A methionine on one of the target's helices lay at the heart of this site, next to a hydrophobic patch of strand residues and not far from a loop bearing an aspartate and a proline. The target was a DUF3024 domain-containing protein from Gammaproteobacteria, and the binder was a helical minibinder of 76 residues. Every structure and every verdict on binding here came from computation, with no experiment behind it.

Target sequence: MSQYTFPVTPQLNAISEFLSEAHARIQQNFTTINPVVGINQQMRASGIPADVITIDCLTSNRRILIILHDSTPDVARYQFGKRDRDPEKAYREIALNALTADQLYQWMGEYFSE

Starting binder: SLERLEELAEELVEAVEKKNVEEVLAGQFRLQKELEEMMREGKKEEVIRLFERMAEKYPKQREFFEVLIRMVRRMQ

The starting design, which served as the first lead, relied mostly on its second helix. Binder V21, V24 and L25 gathered around the methionine, target M43, with V21 and L25 also reaching the strands. Binder E22 formed a salt bridge with target R77, F29 lay along the target loop from D84 to P87, and R30 paired with target D86. Nearer the binder's N-terminus, V16 and K19 met target S46 to I48.

The first variant combined F29M and R30E, and it was predicted to bind worse. No reliable placement on the target emerged, so the new contacts could not be read. Methionine replaced the flat ring that had rested on the target loop, while glutamate put a negative charge where arginine had paired with target D86. Either change could have been responsible.

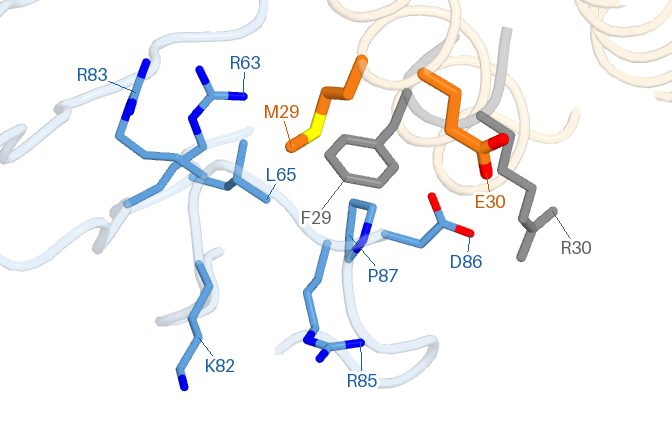
F29M and R30E near target R85, D86 and P87, with old side chains in gray, new ones in orange and target residues in blue. Here and below, any dashes link polar atoms that lie close in one sampled model; the description keeps to bonds found in a majority of the models.

With V21A and E34K, the modelled interaction got stronger. Alanine kept the contact with target M43 but gave up I67, and neighbouring binder E22 gained a hydrogen bond to target H69. Position 34 had no lasting contact as either residue. A smaller side chain at 21 may have let the helix settle more comfortably, though the changes were not tested separately. Both were carried forward in the new lead.

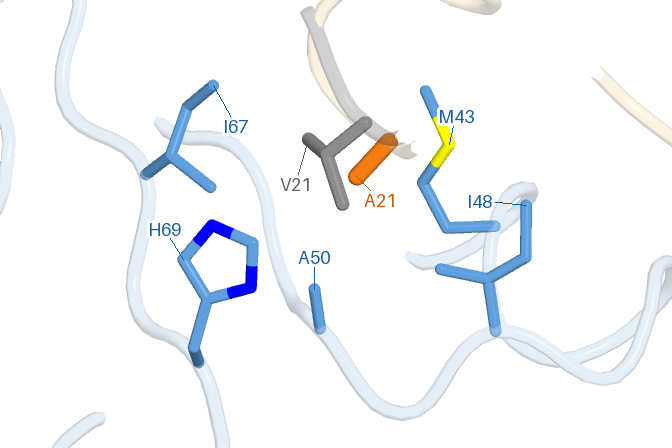
V21A beside target M43, I67 and H69.

Pairing A21L with E22D had a strongly negative predicted effect. The complex could not be modelled with confidence. Leucine added bulk where alanine had met target M43, and aspartate shortened a side chain that had reached target I67, H69, R77 and Y91. Crowding and lost reach were both plausible causes.

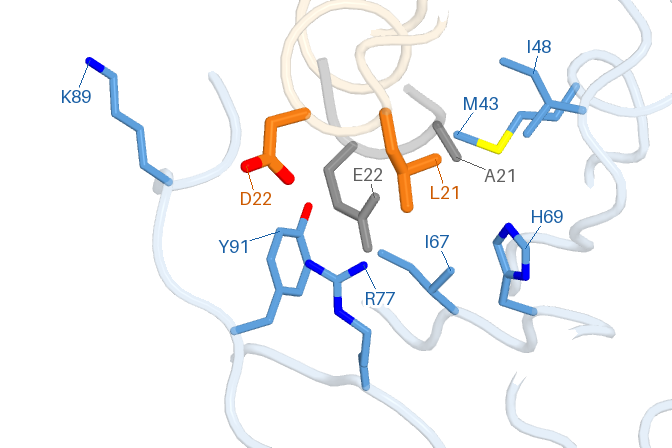
E22D and A21L among target M43, I67, H69, R77 and Y91.

A variant carrying A21E, L25I and F29K was predicted to bind far worse. Its position on the target was uncertain. It placed charges at two sites that had made packing contacts, and it reshaped the leucine that had sat against target M43, V52 and L65. With so much of the hydrophobic face altered, no single cause stood out.

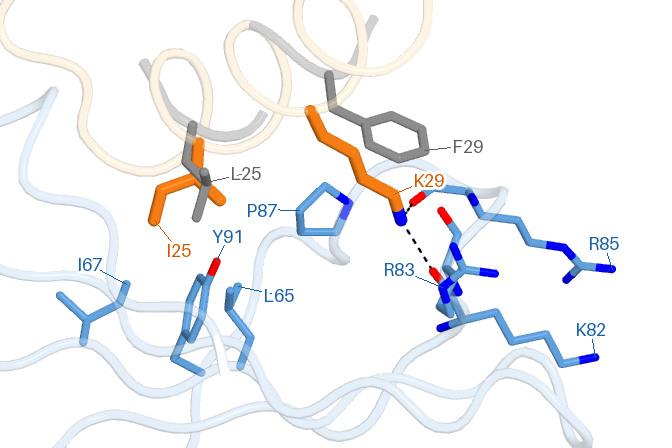
F29K and L25I near target L65, I67, R85 and P87.

After V16I and E22D, the modelled interaction became much weaker. Again no dependable arrangement was found. Binder V16 had only grazed target S46, whereas E22 had held both a salt bridge and a hydrogen bond. That made the shorter acid the likelier culprit, without clearing the isoleucine.

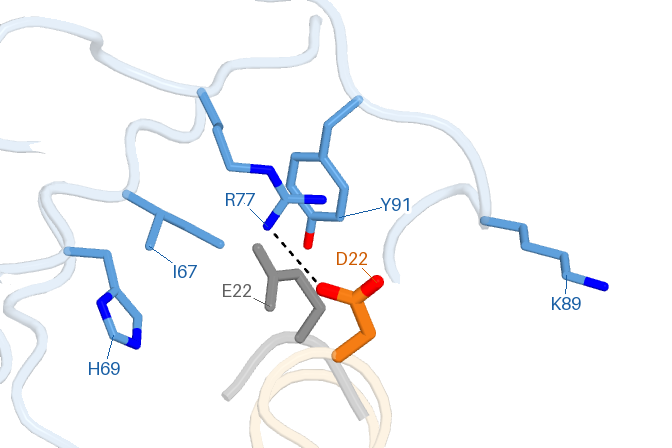
E22D facing target H69, R77 and Y91.

E22L together with F29Y was also predicted to bind much worse. Leucine could not reproduce the glutamate's polar links to target R77 and H69, and tyrosine added a hydroxyl to the ring lying along the target loop. The model gave no trustworthy geometry in which to weigh these effects.

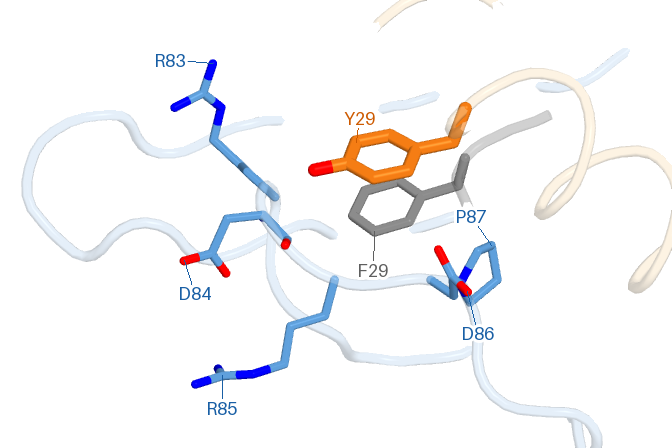
F29Y by the target loop from R83 to P87.

For L25I and Q28H, the predicted effect was negative. The binder had no well-defined placement. Isoleucine branches closer to the backbone than leucine and may have fitted less well against target M43, V52 and L65. Histidine replaced a glutamine that had only brushed M43, and its share of the loss was unknown.

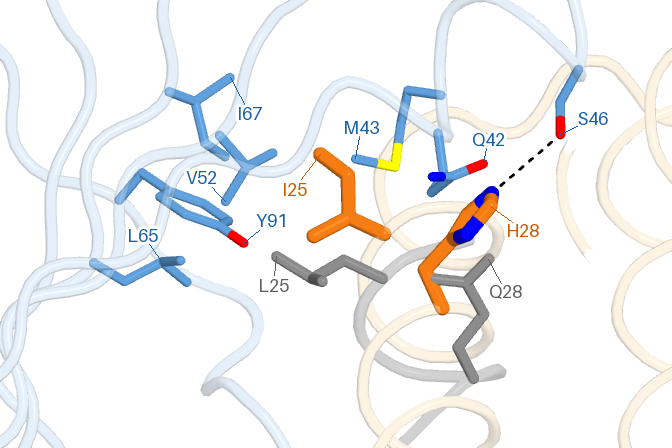
L25I and Q28H near target Q42, M43, V52 and L65.

Q28I and F64Y came next, and the modelled interaction got much stronger. Isoleucine packed against target Q42 and M43, where glutamine had hardly made contact. On the binder's fourth helix, F64 had made no steady contact, but tyrosine hydrogen-bonded to target Q42 and rested on A45 and S46. Together they appeared to grip the target helix more fully, although neither could be credited alone.

The binder also shifted. Its F29 picked up target L65, while its K19, A21 and E22 loosened from target I48, M43 and I67, respectively. This variant became the current lead.

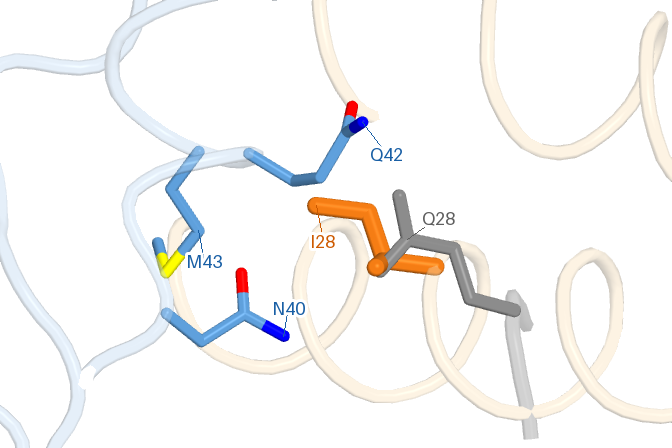
Q28I next to target N40, Q42 and M43.

Introducing E17K and K19G left predicted binding about the same. Position 17, on the first helix, stayed clear of the target, and loop position 19 only skimmed target I48 as either lysine or glycine. Binder A26 gained target P87 while binder L25 lost target L65. Both altered positions seemed peripheral, and neither change was kept.

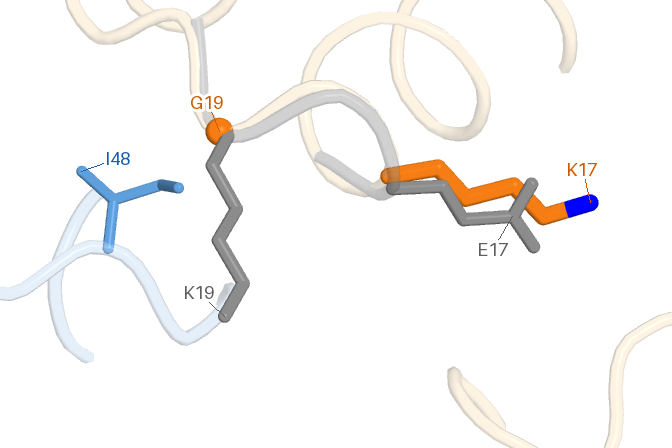
K19G and E17K, with target I48.

The variant with A26R and F29L was predicted to bind worse than the current lead. Arginine formed a new salt bridge with target D86, in place of alanine's light touch on P87. Leucine kept the phenylalanine's partners, target L65 and P87, but binder L25 lost L65. The extra ion pair may have been too exposed to make up for poorer hydrophobic packing.

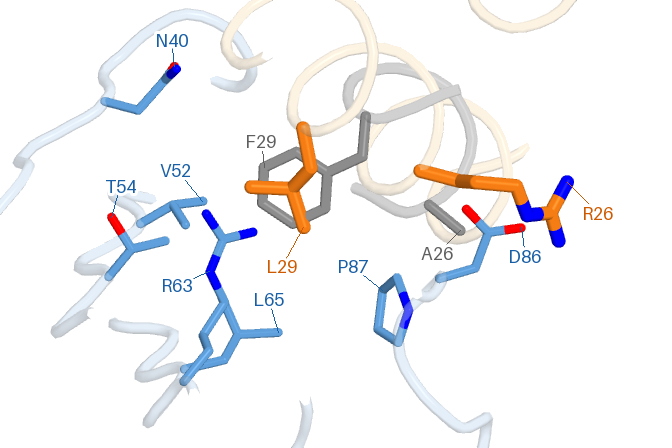
F29L and A26R near target L65, D86 and P87.

V16P, L25E and F29L together made the modelled interaction far weaker. No convincing complex was obtained. Glutamate put a charge where leucine had nestled among target M43, V52, L65 and I67, a costly place to bury an acid. Proline could also have distorted the first helix near target S46, and position 29 lost its ring.

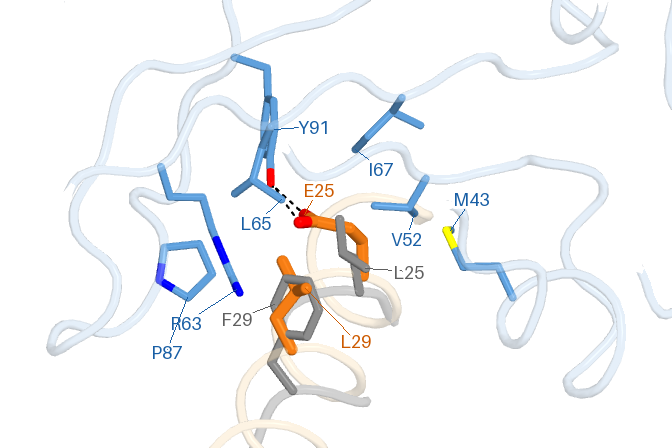
L25E and F29L by target M43, V52, L65, I67 and P87.

The predicted effect of A15K, E17K and F51L was positive. None of these positions, on the first and third helices, touched the target consistently before or after. Elsewhere, binder E63 began to pack against target F6, and binder Y64 traded its hydrogen bond to target Q42 for a packing contact. The contacts did not clearly explain the gain, which may have come through the binder's fold or overall charge. All three changes passed into the new lead.

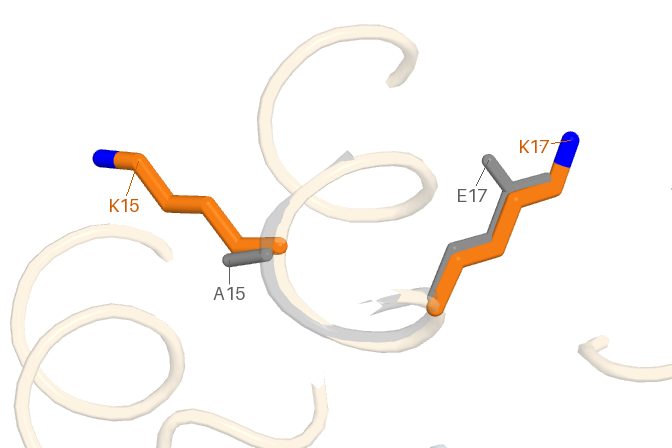
A15K and E17K, with no target residue near enough to be drawn.

With A26G, F29R and M71L, the binder was predicted to bind far worse. Arginine stayed on target P87 and hydrogen-bonded to the backbone of R85, but it lost L65 and brought its positive charge close to target R63. Glycine gave up alanine's contact with P87, while position 71 remained at the fringe of target Q42. Repulsion and lost hydrophobic packing offered a likely explanation.

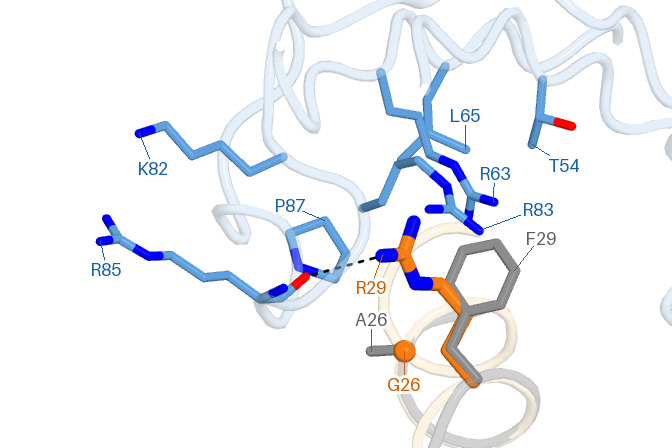
F29R and A26G near target R63, L65, R85 and P87.

The modelled interaction weakened with E22F, A26L and R30K. Phenylalanine left target R77 and Y91 for the stretch from P87 to K89, and leucine at 26 lay against D86 instead of P87. Lysine preserved the salt bridge to D86. Binder L25 exchanged target I67 for P87, and binder F29 added target V52 and T54. The new packing apparently did not repay the loss of the R77 bridge and the original fit.

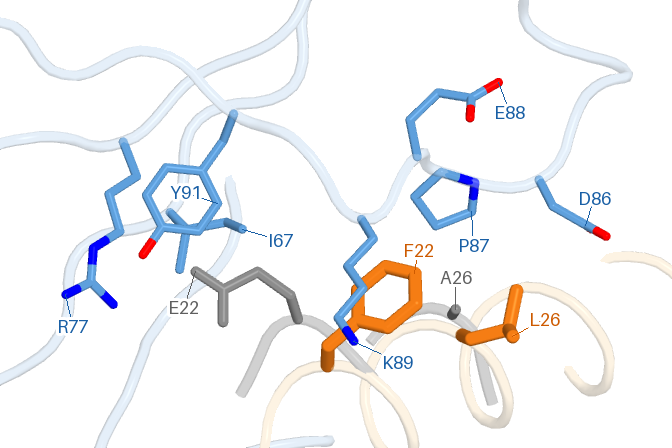
E22F and A26L beside target R77, D86, P87, K89 and Y91.

E22D combined with A26G had a negative predicted effect. Aspartate retained both the salt bridge to target R77 and the packing on Y91, so the contacts showed little wrong there. Glycine kept only a faint touch on target P87. Losing alanine's methyl group and its helix-stabilizing tendency may have mattered, as may the shorter reach of the acid.

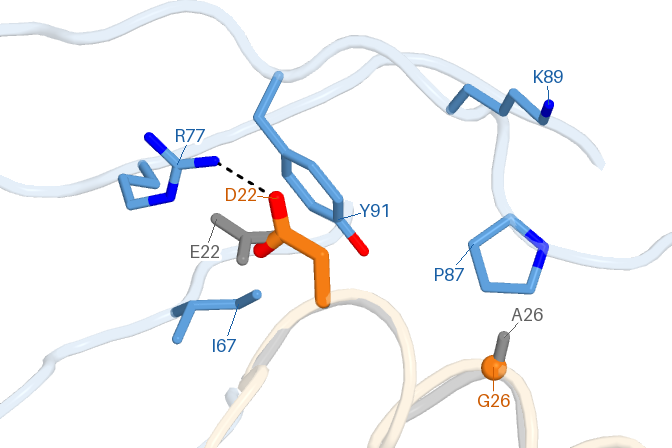
E22D and A26G near target R77, P87 and Y91.

A21V and F29Y gave a variant predicted to bind worse. The restored valine packed against target M43 and I67, where alanine had only lightly met M43, I48 and H69. Tyrosine kept target L65 and P87, and binder K33 gained a salt bridge to target D86. These added contacts did not account for the decline, though bulk at 21 or a poorly accommodated hydroxyl might have.

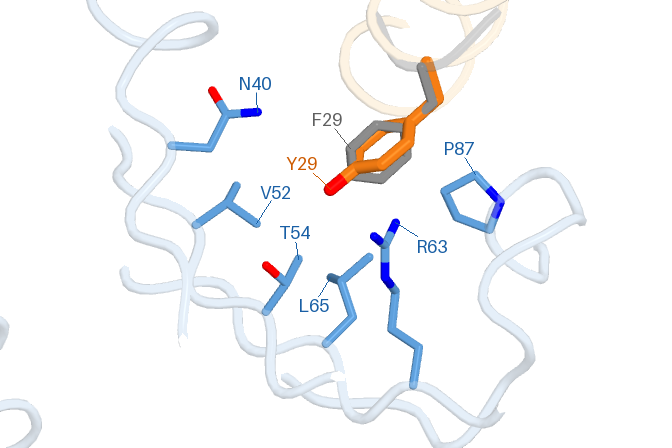
F29Y among target T54, R63, L65 and P87.

When A21L, I28Y and R74F were made together, the modelled interaction got weaker. Leucine reached target I48 and I67. Tyrosine packed on target N40 and Q42 and hydrogen-bonded to N40, but abandoned M43, while position 74 stayed away from the target. Despite some gains elsewhere, binder E22, R30 and E63 lost their packing on target Y91, D86 and F6, respectively. The larger side chains may have nudged the binder off its preferred seat.

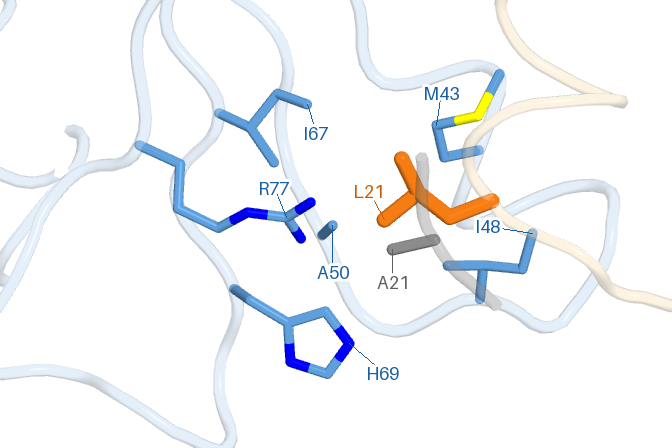
A21L surrounded by target M43, I48, I67 and H69.

For A26V with Y64Q, the predicted effect was negative. Glutamine packed on and hydrogen-bonded to target S46, but lost the tyrosine's packing on Q42 and A45 and its backbone hydrogen bond with A45. Valine contacted target D86 instead of P87. Binder Q32 and V67 found new partners, yet binder E22 let go of target R77 and Y91. Both ends of the interface thus seemed disturbed.

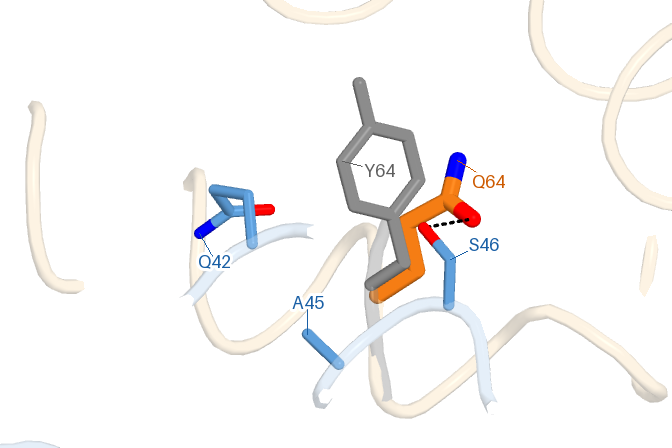
Y64Q against target Q42, A45 and S46.

The pair E22D and F29L was predicted to bind worse. Aspartate held the salt bridge to target R77 but lost Y91, and leucine still met target L65 and P87 with a smaller surface than the ring. The fourth helix gained contacts with target Q42 and A45, while binder R30 and E63 lost packing on target D86 and F6. Keeping the charge and hydrophobic character was apparently not enough without the original shapes.

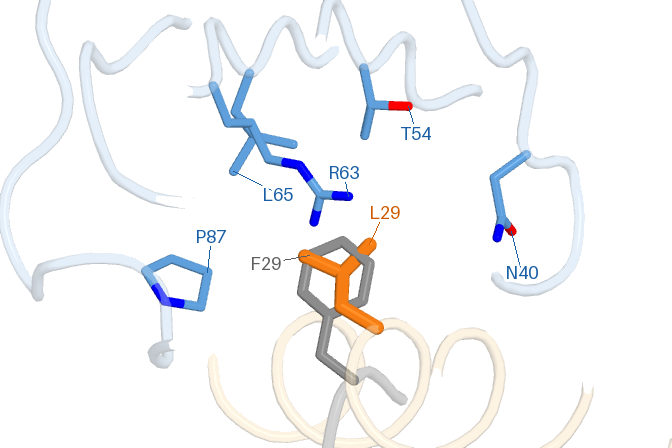
F29L near target T54, R63, L65 and P87.

The best design overall was therefore the lead carrying A15K, E17K, V21A, Q28I, E34K, F51L and F64Y. It was predicted to bind far better than the starting design, with a confidently modelled interface.

Final binder: SLERLEELAEELVEKVKKKNAEEVLAGIFRLQKKLEEMMREGKKEEVIRLLERMAEKYPKQREYFEVLIRMVRRMQ

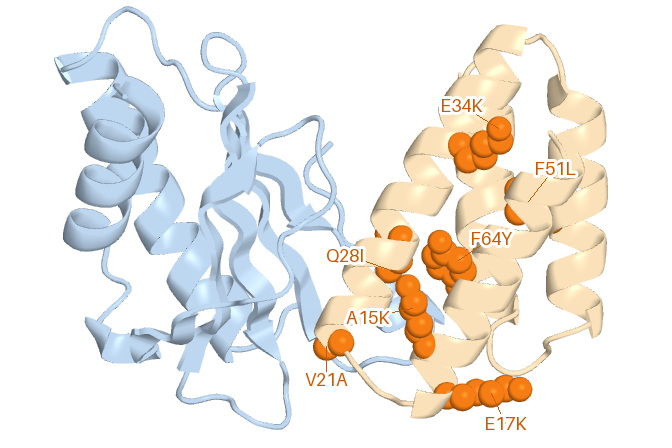
The whole final complex, with the target in pale blue, the binder in pale orange and side chains that differ from the start as orange spheres.

The predictions favored a hydrophobic centre on the binder's second helix: leucine at 25 against target M43, V52, L65 and I67, isoleucine at 28 against Q42 and M43, and phenylalanine at 29 against L65 and P87. On the fourth helix they favored tyrosine at 64 across target Q42, A45 and S46, with binder E63 beside target F6. Binder V16 and V24 covered target I48. Two salt bridges flanked the centre, from binder E22 to target R77 and from binder R30 to target D86, and alanine was the preferred residue at both 21 and 26.

Because every variant carried several changes, these preferences were inferred from combinations. The predictions argued against charge at binder positions 25 and 29, especially a positive one near target R63, and against shortening or neutralizing E22. They also disfavored extra bulk at 21 or 26, glycine at 26, and even conservative replacements for L25 and F29. Added salt bridges or hydrogen bonds did not by themselves mean stronger predicted binding, and the models favored keeping the close hydrophobic fit around target M43.